# Mutating a minibinder against a DUF3828 domain-containing protein

Our target was a DUF3828 domain-containing protein from Brevundimonas.

Target sequence: MSLALAFAALLFVQDPAPAAQGPTDCPRMANETTSEVQHEVFCFVGWLYGPGTLETVTPLGIDAPRVFTSAALADMAAARRRGGDDGHPAFEADPVCDCQDPAGLRFLSSSVPEYSATEAVAVVHFDFGQGVELTPEDTRRRHTLHLKKEAGGWRIDDITKADGWSFRASLAQD

Starting binder: MLVEFKEREKYQAYIYEYEKDGKTKYIAVVLVPKPGATGEPLENFVPHYIPADSLEEVDDKLKLFD

Backbone model:
């Protein structure tokens, strides 16, 4: 009983651990042509959208402080208070993946077109493909992450999409 | 370690290999020129990161930039 329970706990930790560990395991390559800030943001984004991460890291739950800035967390808390037991529409899907089920999420690429020492804009491309063929016409999701560097590292302050949607704006409604 | 450089019509890709937990991993850094850029400096390019578990996966994902 106790030995099987300990073994099961170790198996669960081992299976998701590489994907859920966080951005600190992200080496900088020799001759890499990126700034230090771009590299740091790549590591954060690469972890968050990496294999299995969103299946075990819950951005709208207990893991929110690992994902969002303090300001975004405050807005999330206020939206939860306004929604009460009925909930708030902004939490019907995980805004990081724009999905209810992150299974099958495939990280494609990221870039950091704008940055300073403490703020950055990252563009993330991902899809829920079958791992088949990628073509220029393939429809995929493109999120713009507005990031700020806090004491614990980079965090999402807002998520925006090309149609003008904003996570922070969605939290302020109702 | 840099293991491959690919020059394409619209971008340049530097492909790095590294070891993590006994497994070989790859990162492609794809340099895409900013609109109107004419120079060689880092500020004239937007780097894109492509992580992958194989060179085949890198090549598949590079199609995003063709």
């Amino acid at each position: 009983m106790s030995l099987a329970l300990a073994f099961a706990a170790l198996l669960f930790v081992q299976d998701p651990a590489p994907a859920a560990q966080g951005p600190t395991d992200c080496p900088r390559m020799a001759n890499e042509t990126t700034s230090e800030v771009q590299h740091e943001v790549f590591c954060f984004v690469g972890w968050l959208y990496g294999p299995g991460t969103l299946e075990t890291v819950t951005p709208l739950g207990i893991d929110a402080p690992r994902v969002f800035t303090s300001a975004a967390l405050a807005d999330m808390a206020a939206a939860r208070r306004r929604g009460g037991d009925d909930g708030h529409p902004a939490f019907e899907a995980d805004p990081v993946c724009d999905c209810q089920d992150p299974a099958g999420l495939r990280f494609l690429s990221s870039s950091v077109p704008e940055y300073s020492a403490t703020e950055a804009v990252a563009v993330v491309h991902f899809d829920f493909g079958q791992g088949v063929e990628l073509t220029p016409e393939d429809t995929r999701r493109r999120h713009t992450l507005h990031l700020k560097k806090e004491a614990g590292g980079w965090r999402i302050d807002d998520i925006t999409k090309a149609d003008g949607w904003s996570f922070r704006a969605s939290l302020a409604q109702d | 370690m840099l293991v491959e450089f690919k020059e394409r019509e619209k971008y340049q890709a530097y492909i790095y290999e590294y070891e993590k937990d006994g497994k070989t991993k790859y990162i492609a850094v794809v340099l895409v020129p900013k609109p109107g850029a004419t120079g060689e400096p880092l500020e004239n390019f937007v780097p894109h990161y492509i992580p992958a578990d194989s060179l085949e996966e890198v090549d598949d994902k590079l199609k995003l930039f063709d």

Every structure and every effect on binding here was predicted by computer, and none was measured.

## The binder's fourth strand and its surroundings

The first mutant combined Pro47Ala, Pro51Ala, Lys61Gln and Phe65Trp, and its predicted effect on binding was very unfavorable. On the binder's fourth strand, Pro47 had rested against target Thr34 and Gln38, and Pro51 against target Phe107. In the binder's helix, Lys61 had hydrogen-bonded to the Phe107 backbone, while Phe65 only grazed the target. The mutant could not be placed reliably, so we could blame no single mutation.

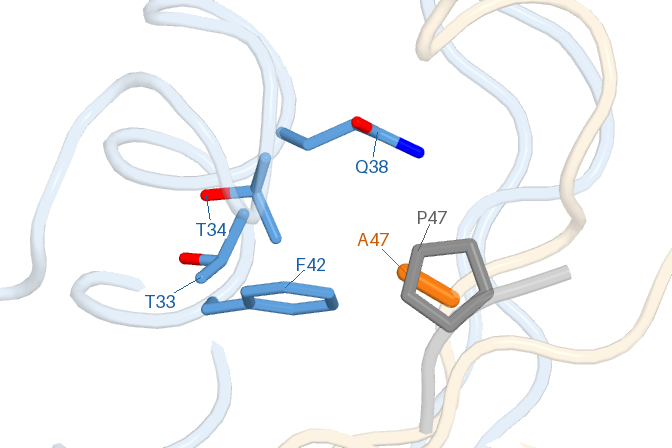
Pro47Ala, with the old side chain in gray, the new in orange, and target Thr33, Thr34, Gln38 and Phe42 in blue. Only one of the repeated predictions is pictured each time, with dashes for its possible hydrogen bonds; the text follows the consensus of the predictions, so the two can differ.

When His48Lys was made alone, the binder was predicted to bind far worse than the incumbent, our best design so far and still the starting one. This fourth-strand histidine had lain against target Ser111. With lysine, no dependable pose emerged, perhaps because a long, charged chain fitted poorly where a compact ring had been.

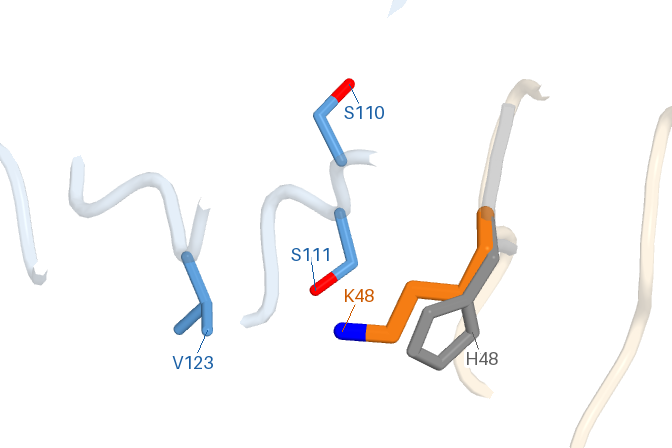
His48Lys laid onto the incumbent's pose, beside target Ser110, Ser111 and Val123.

Modelled with the target, the Leu42Ser, Val46Lys and Pro47Arg mutant seemed a much weaker binder. Leu42, in a binder loop, had covered target Thr33 and Thr34, while Val46, next to Pro47, brushed target Ser111 and Pro113. Exchanging these nonpolar side chains for polar and charged ones plausibly spoiled the packing, though the new complex was too uncertain to tell.

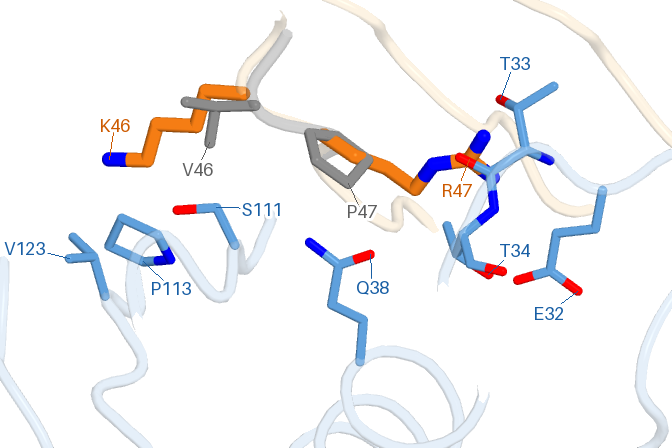
Pro47Arg and Val46Lys laid onto the incumbent's pose, near target Thr34, Gln38, Ser111 and Pro113.

Tyr16Phe, Lys20Glu, Pro47Ala and Phe65Leu together were computed to be strongly unfavorable. On the binder's second strand, Tyr16 had touched target Met29, and Lys20 had formed a salt bridge with target Asp25. Glutamate could not make that bridge, but Pro47 was also gone, and without a trustworthy pose the causes stayed tangled.

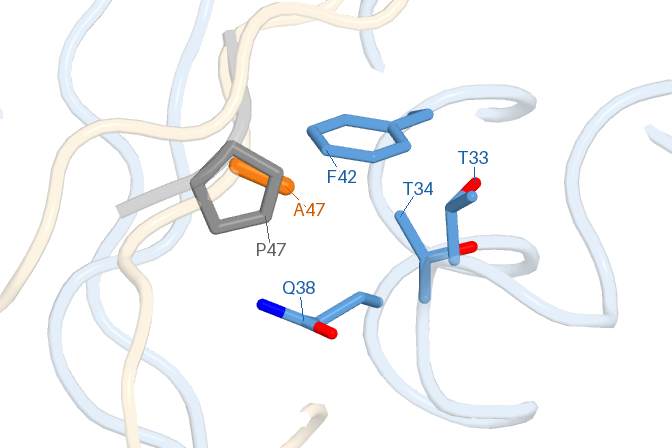
Pro47Ala beside target Thr33, Thr34, Gln38 and Phe42.

With Ile50Trp, the binder was expected to bind worse. On the fourth strand, isoleucine had hardly reached target Leu108 and Ser109. Tryptophan settled on Ser109, and binder Ile27 gained contact with target Met29, but binder Lys20 and Leu64 lost packing and Lys61 lost its hydrogen bond. The bulky ring may have nudged the rest of the interface out of place.

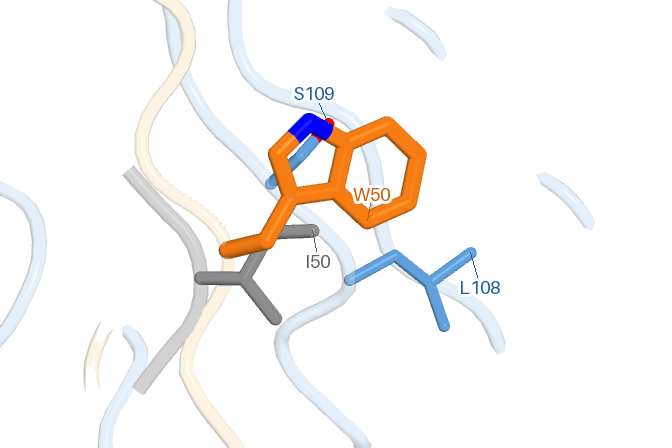
Ile50Trp beside target Leu108 and Ser109.

## The binder's sheet, loop and helix

The Met1Val mutant seemed no different as a binder in the model. Neither side chain, at the start of the first strand, kept any contact with the target, and the starting design remained the incumbent.

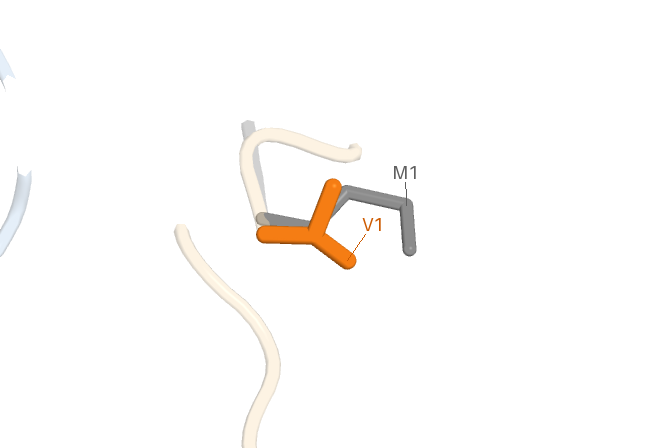
Met1Val, with no target residue near enough to draw.

His48Tyr was predicted to be unfavorable for binding. Where histidine had met target Ser111, tyrosine left the binder without a reliable placement. It cost less than lysine had, but a ring alone was apparently not enough, and histidine's size or hydrogen bonding may have mattered.

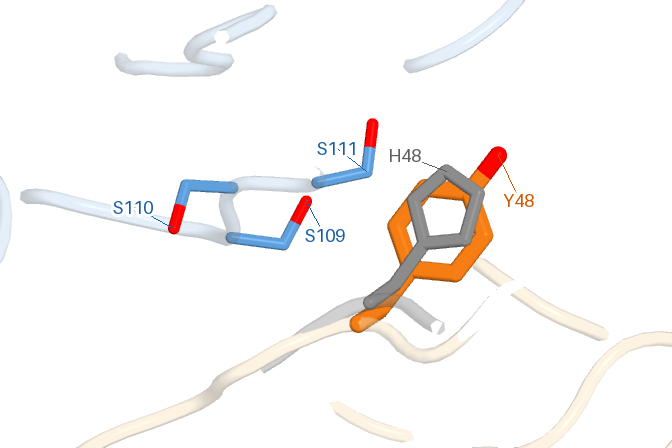
His48Tyr beside target Ser109, Ser110 and Ser111.

Given Leu64Tyr, the binder was expected to bind about equally well. The larger side chain on the helix kept its contact with target Arg140 and also reached Leu108, while binder Pro47 lost target Gln38. Gain and loss may have cancelled, and the mutation was not kept.

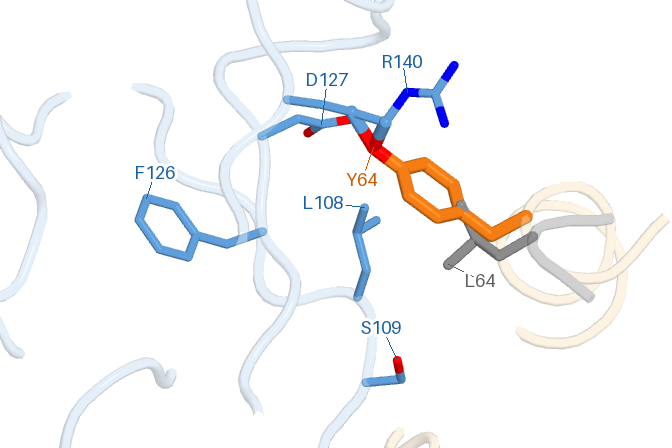
Leu64Tyr near target Leu108, Ser109 and Arg140.

The modelled Leu42Thr, Pro47Ser and Lys63Met mutant looked like a weaker binder. Binder Leu42 and Pro47 had both leaned on target Thr34, whereas Lys63 in the helix scarcely touched target Leu134. Smaller, hydroxyl-bearing side chains may have covered Thr34 less well, but there was no firm pose to check.

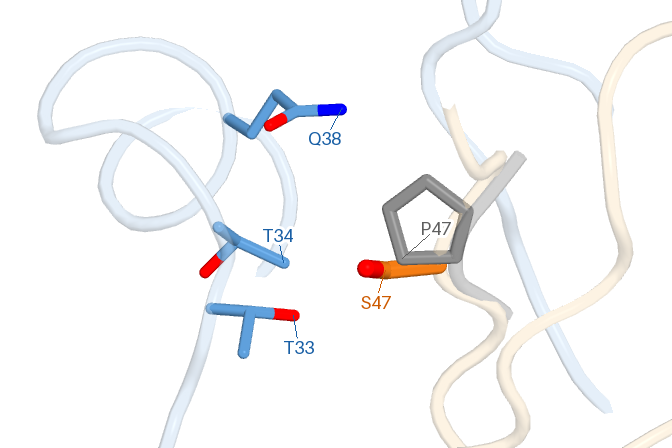
Pro47Ser beside target Thr33, Thr34 and Gln38.

For Met1Phe, Tyr16Met, Leu31Thr and Pro47His, the predicted effect was very unfavorable. Binder Tyr16 and Pro47 had both packed against the target, while Leu31, on the third strand, only skimmed target Thr33. Again no convincing complex formed. Every mutant lacking Pro47 had fared worse, although none had changed it alone.

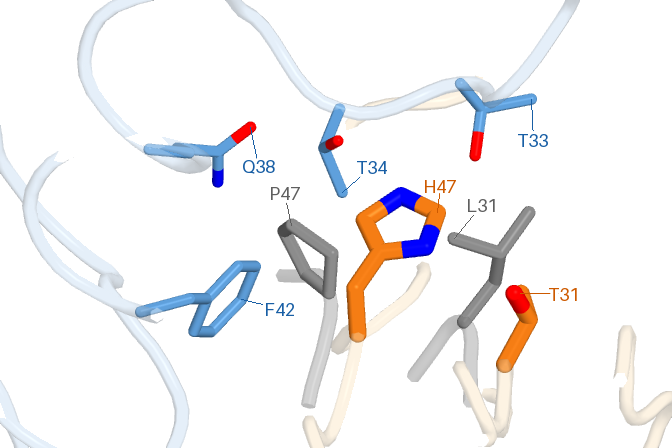
Pro47His and Leu31Thr near target Thr33, Thr34, Gln38 and Phe42.

## The target's Pro27 loop and Leu108 strand

Once Ile27Phe was made, the binder was predicted to bind better. From the third strand, isoleucine had only just reached target Met29. Phenylalanine lay against both Met29 and the target's own Pro27, and its broad, nonpolar ring probably suited that loop. Binder Tyr14 also gained target Thr33 and binder Tyr49 gained target Phe107, although binder Tyr16 let go of Met29. This mutant became the incumbent.

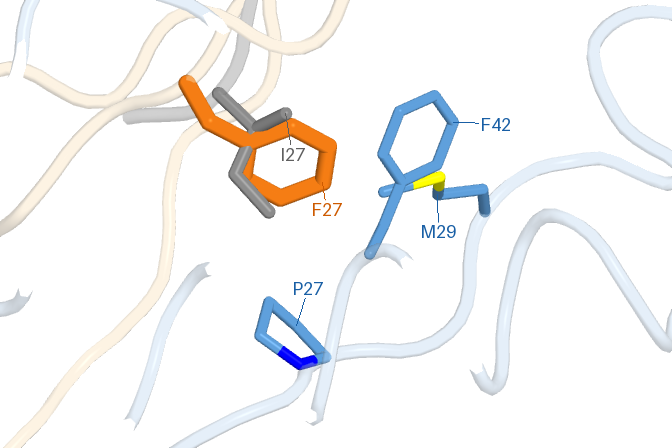
Ile27Phe beside target Pro27, Met29 and Phe42.

Adding Lys23Glu, Val46Leu, Ile50Gln and Pro51Leu gave a seemingly stronger binder in the model. Along the fourth strand, Leu46 spanned target Ser111 and Pro113, where valine had held only Pro113. Gln50 offered an amide that hydrogen-bonded to the backbone of target Leu108, which isoleucine's side chain could not do. Leu51 met target Gly46 where proline had met Phe107, and position 23 stayed clear of the target.

Elsewhere, binder His48 gained a hydrogen bond to target Ser109, while some packing on target Thr33 and Thr34 disappeared. No mutation could take the credit alone, and all four passed into the new incumbent.

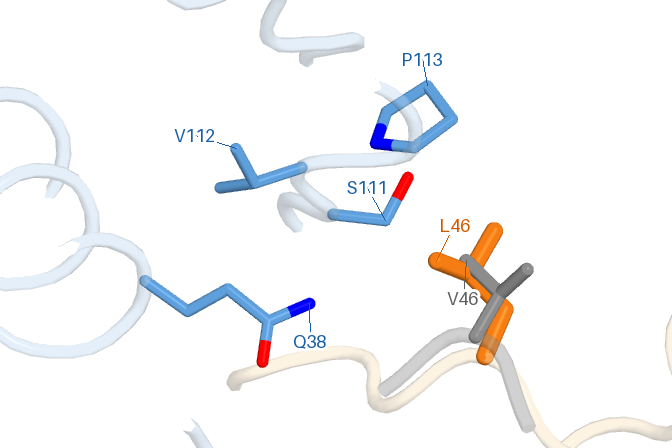
Val46Leu beside target Gln38, Ser111, Val112 and Pro113.

Lys20Glu, Pro41Ala and Glu57Asp were together computed to be favorable. In the helix, the shorter Asp57 formed a salt bridge with target Arg106, where glutamate had made no lasting contact. Binder Leu42 also picked up target Glu32. Positions 20 and 41 had no stable contact before or after, so Lys20 had already lost its early salt bridge. The new bridge was a plausible cause, though not an isolated one, and all three mutations were carried forward.

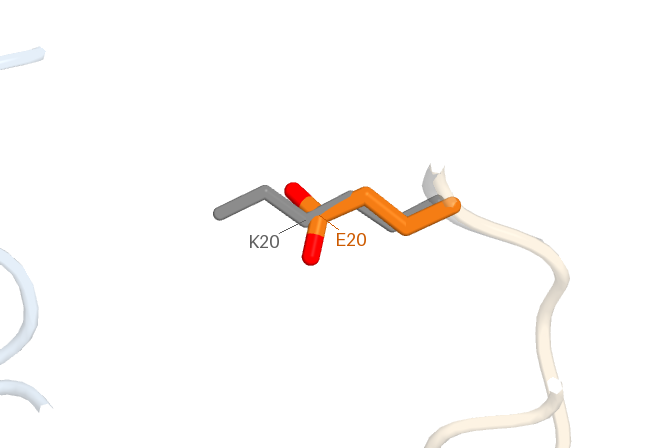
Lys20Glu, with no target residue close enough to show.

With Tyr18Leu, Leu46Ala and Leu51Ala, the binder was expected to bind far worse. Tyr18, on the second strand, had rested on target Pro27. Leu46 had covered target Ser111 and Pro113, and Leu51 target Gly46 and Phe107. Shrinking all three probably removed too much packing surface, and no reliable pose remained.

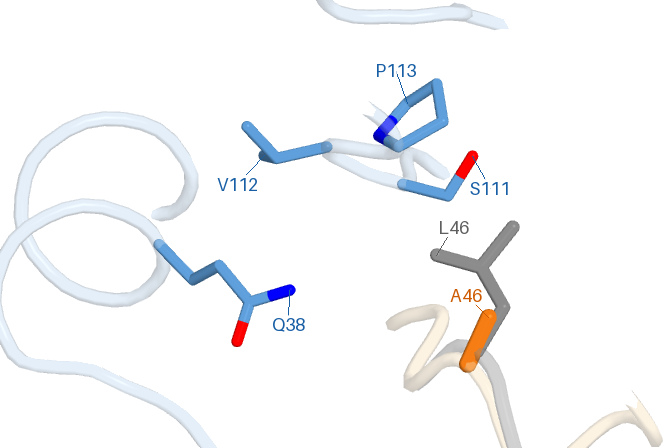
Leu46Ala laid onto the incumbent's pose, near target Ser111, Val112 and Pro113.

In the modelled complex, the Gln50Ile, Lys61Pro and Phe65Asn mutant seemed a much weaker binder. The hydrogen bonds from binder Gln50 and Lys61 to the target backbone at Leu108 and Phe107 vanished, as did the faint contact at position 65. The binder shifted, making some new contacts but losing the bond from its His48 to target Ser109. Proline may also have distorted the helix.

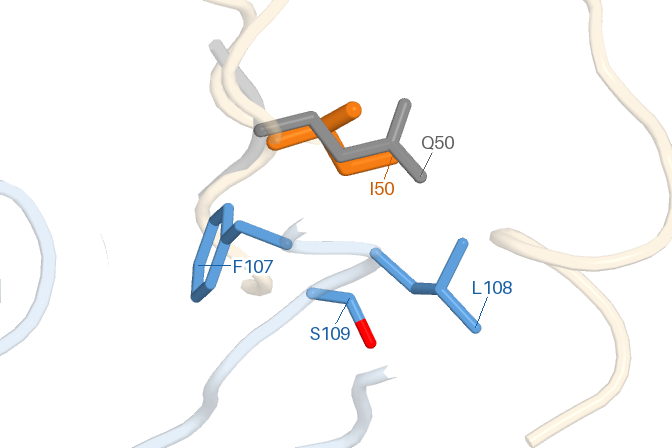
Gln50Ile beside target Phe107, Leu108 and Ser109.

## The aromatic residues around target Met29

Tyr14Phe was predicted to be neutral for binding. Either ring, on the second strand, sat against target Met29, suggesting that the hydroxyl added little. Binder Leu42 lost touch with target Glu32, and the incumbent stayed.

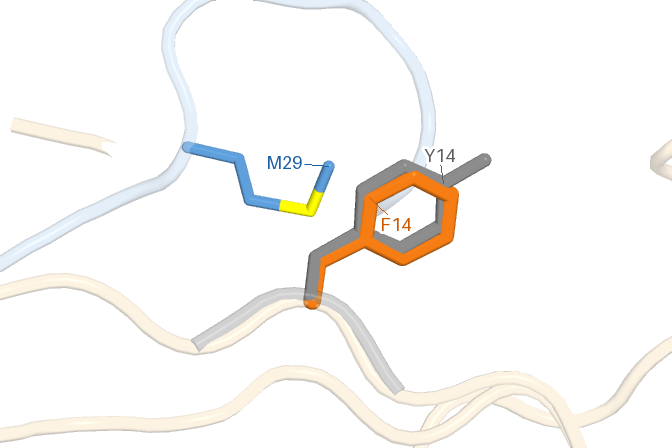
Tyr14Phe beside target Met29.

When Phe27Val was made, the binder was predicted to bind far worse. Valine still touched target Pro27 but no longer reached Arg28. Binder Tyr49 lost its hydrogen bond to the backbone of target Pro27, and binder Leu42 again left target Glu32. As with isoleucine, a smaller, branched side chain apparently supported this loop less well than the ring.

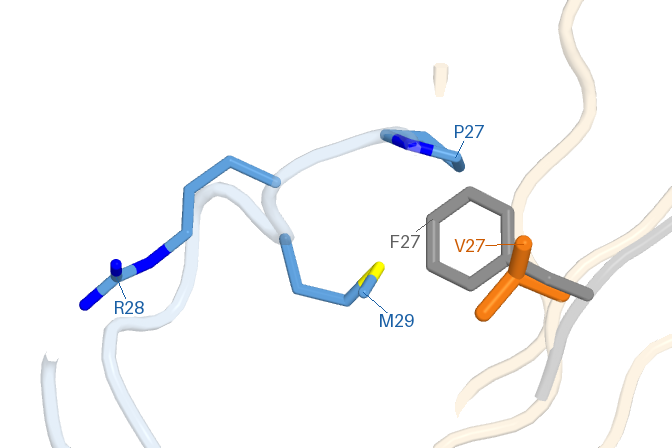
Phe27Val beside target Pro27, Arg28 and Met29.

The Tyr16His, Phe27Tyr, Tyr49Lys and Leu64Ile mutant was modelled as a much weaker binder. Lys49 kept the fourth-strand tyrosine's hydrogen bonds and added a salt bridge to target Glu32, but lost target Cys26. Tyr27 missed target Arg28, His16 still met target Met29, and Ile64 exchanged target His125 for Leu108. Binder Tyr14 and Leu42 lost packing too. With so much preserved, the contacts did not fully explain so large a drop.

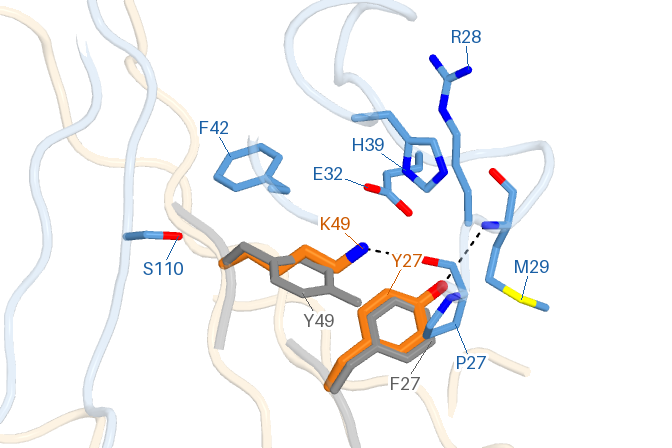
Tyr49Lys and Phe27Tyr near target Pro27, Arg28, Glu32, Phe42 and Ser110.

## The whole interface

The best design carried Lys20Glu, Lys23Glu, Ile27Phe, Pro41Ala, Val46Leu, Ile50Gln, Pro51Leu and Glu57Asp. It was predicted to bind far better than the start, with a confidently modelled interface.

Final binder: MLVEFKEREKYQAYIYEYEEDGETKYFAVVLVPKPGATGEALENFLPHYQLADSLEDVDDKLKLFD

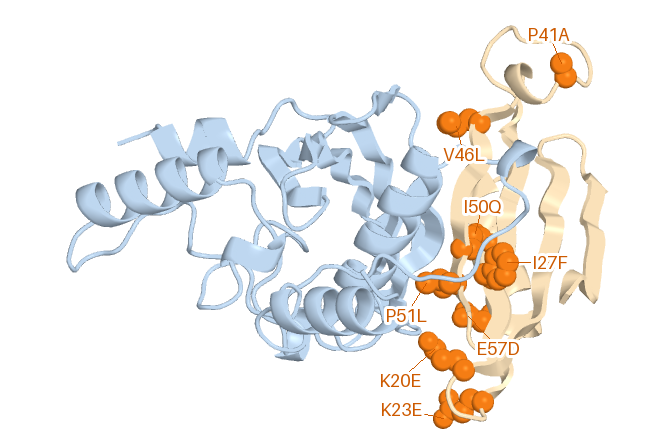
The final complex, with the target in pale blue, the binder in pale orange and the changed side chains as orange spheres.

So what did this target want? The predictions favored a binder strand paired with the target's strand, joined backbone to backbone between binder Tyr49 and target Ser110. Along it they favored histidine at 48 and, on the evidence of combined mutations, leucines at 46 and 51, proline at 47, tyrosine at 49 and a hydrogen-bonding glutamine at 50.

Against the target's Pro27 to Met29 loop, they favored phenylalanine at binder position 27, the clearest single gain, with aromatic neighbors at 14, 16 and 18. In the favored helix, Asp57 and Asp60 paired with target Arg106, and Lys61 reached the backbone of target Phe107.

The predictions argued against small, branched side chains at binder position 27, lysine or tyrosine at 48, and tryptophan at 50. They also disfavored combinations that trimmed the nonpolar contacts or put proline in the helix.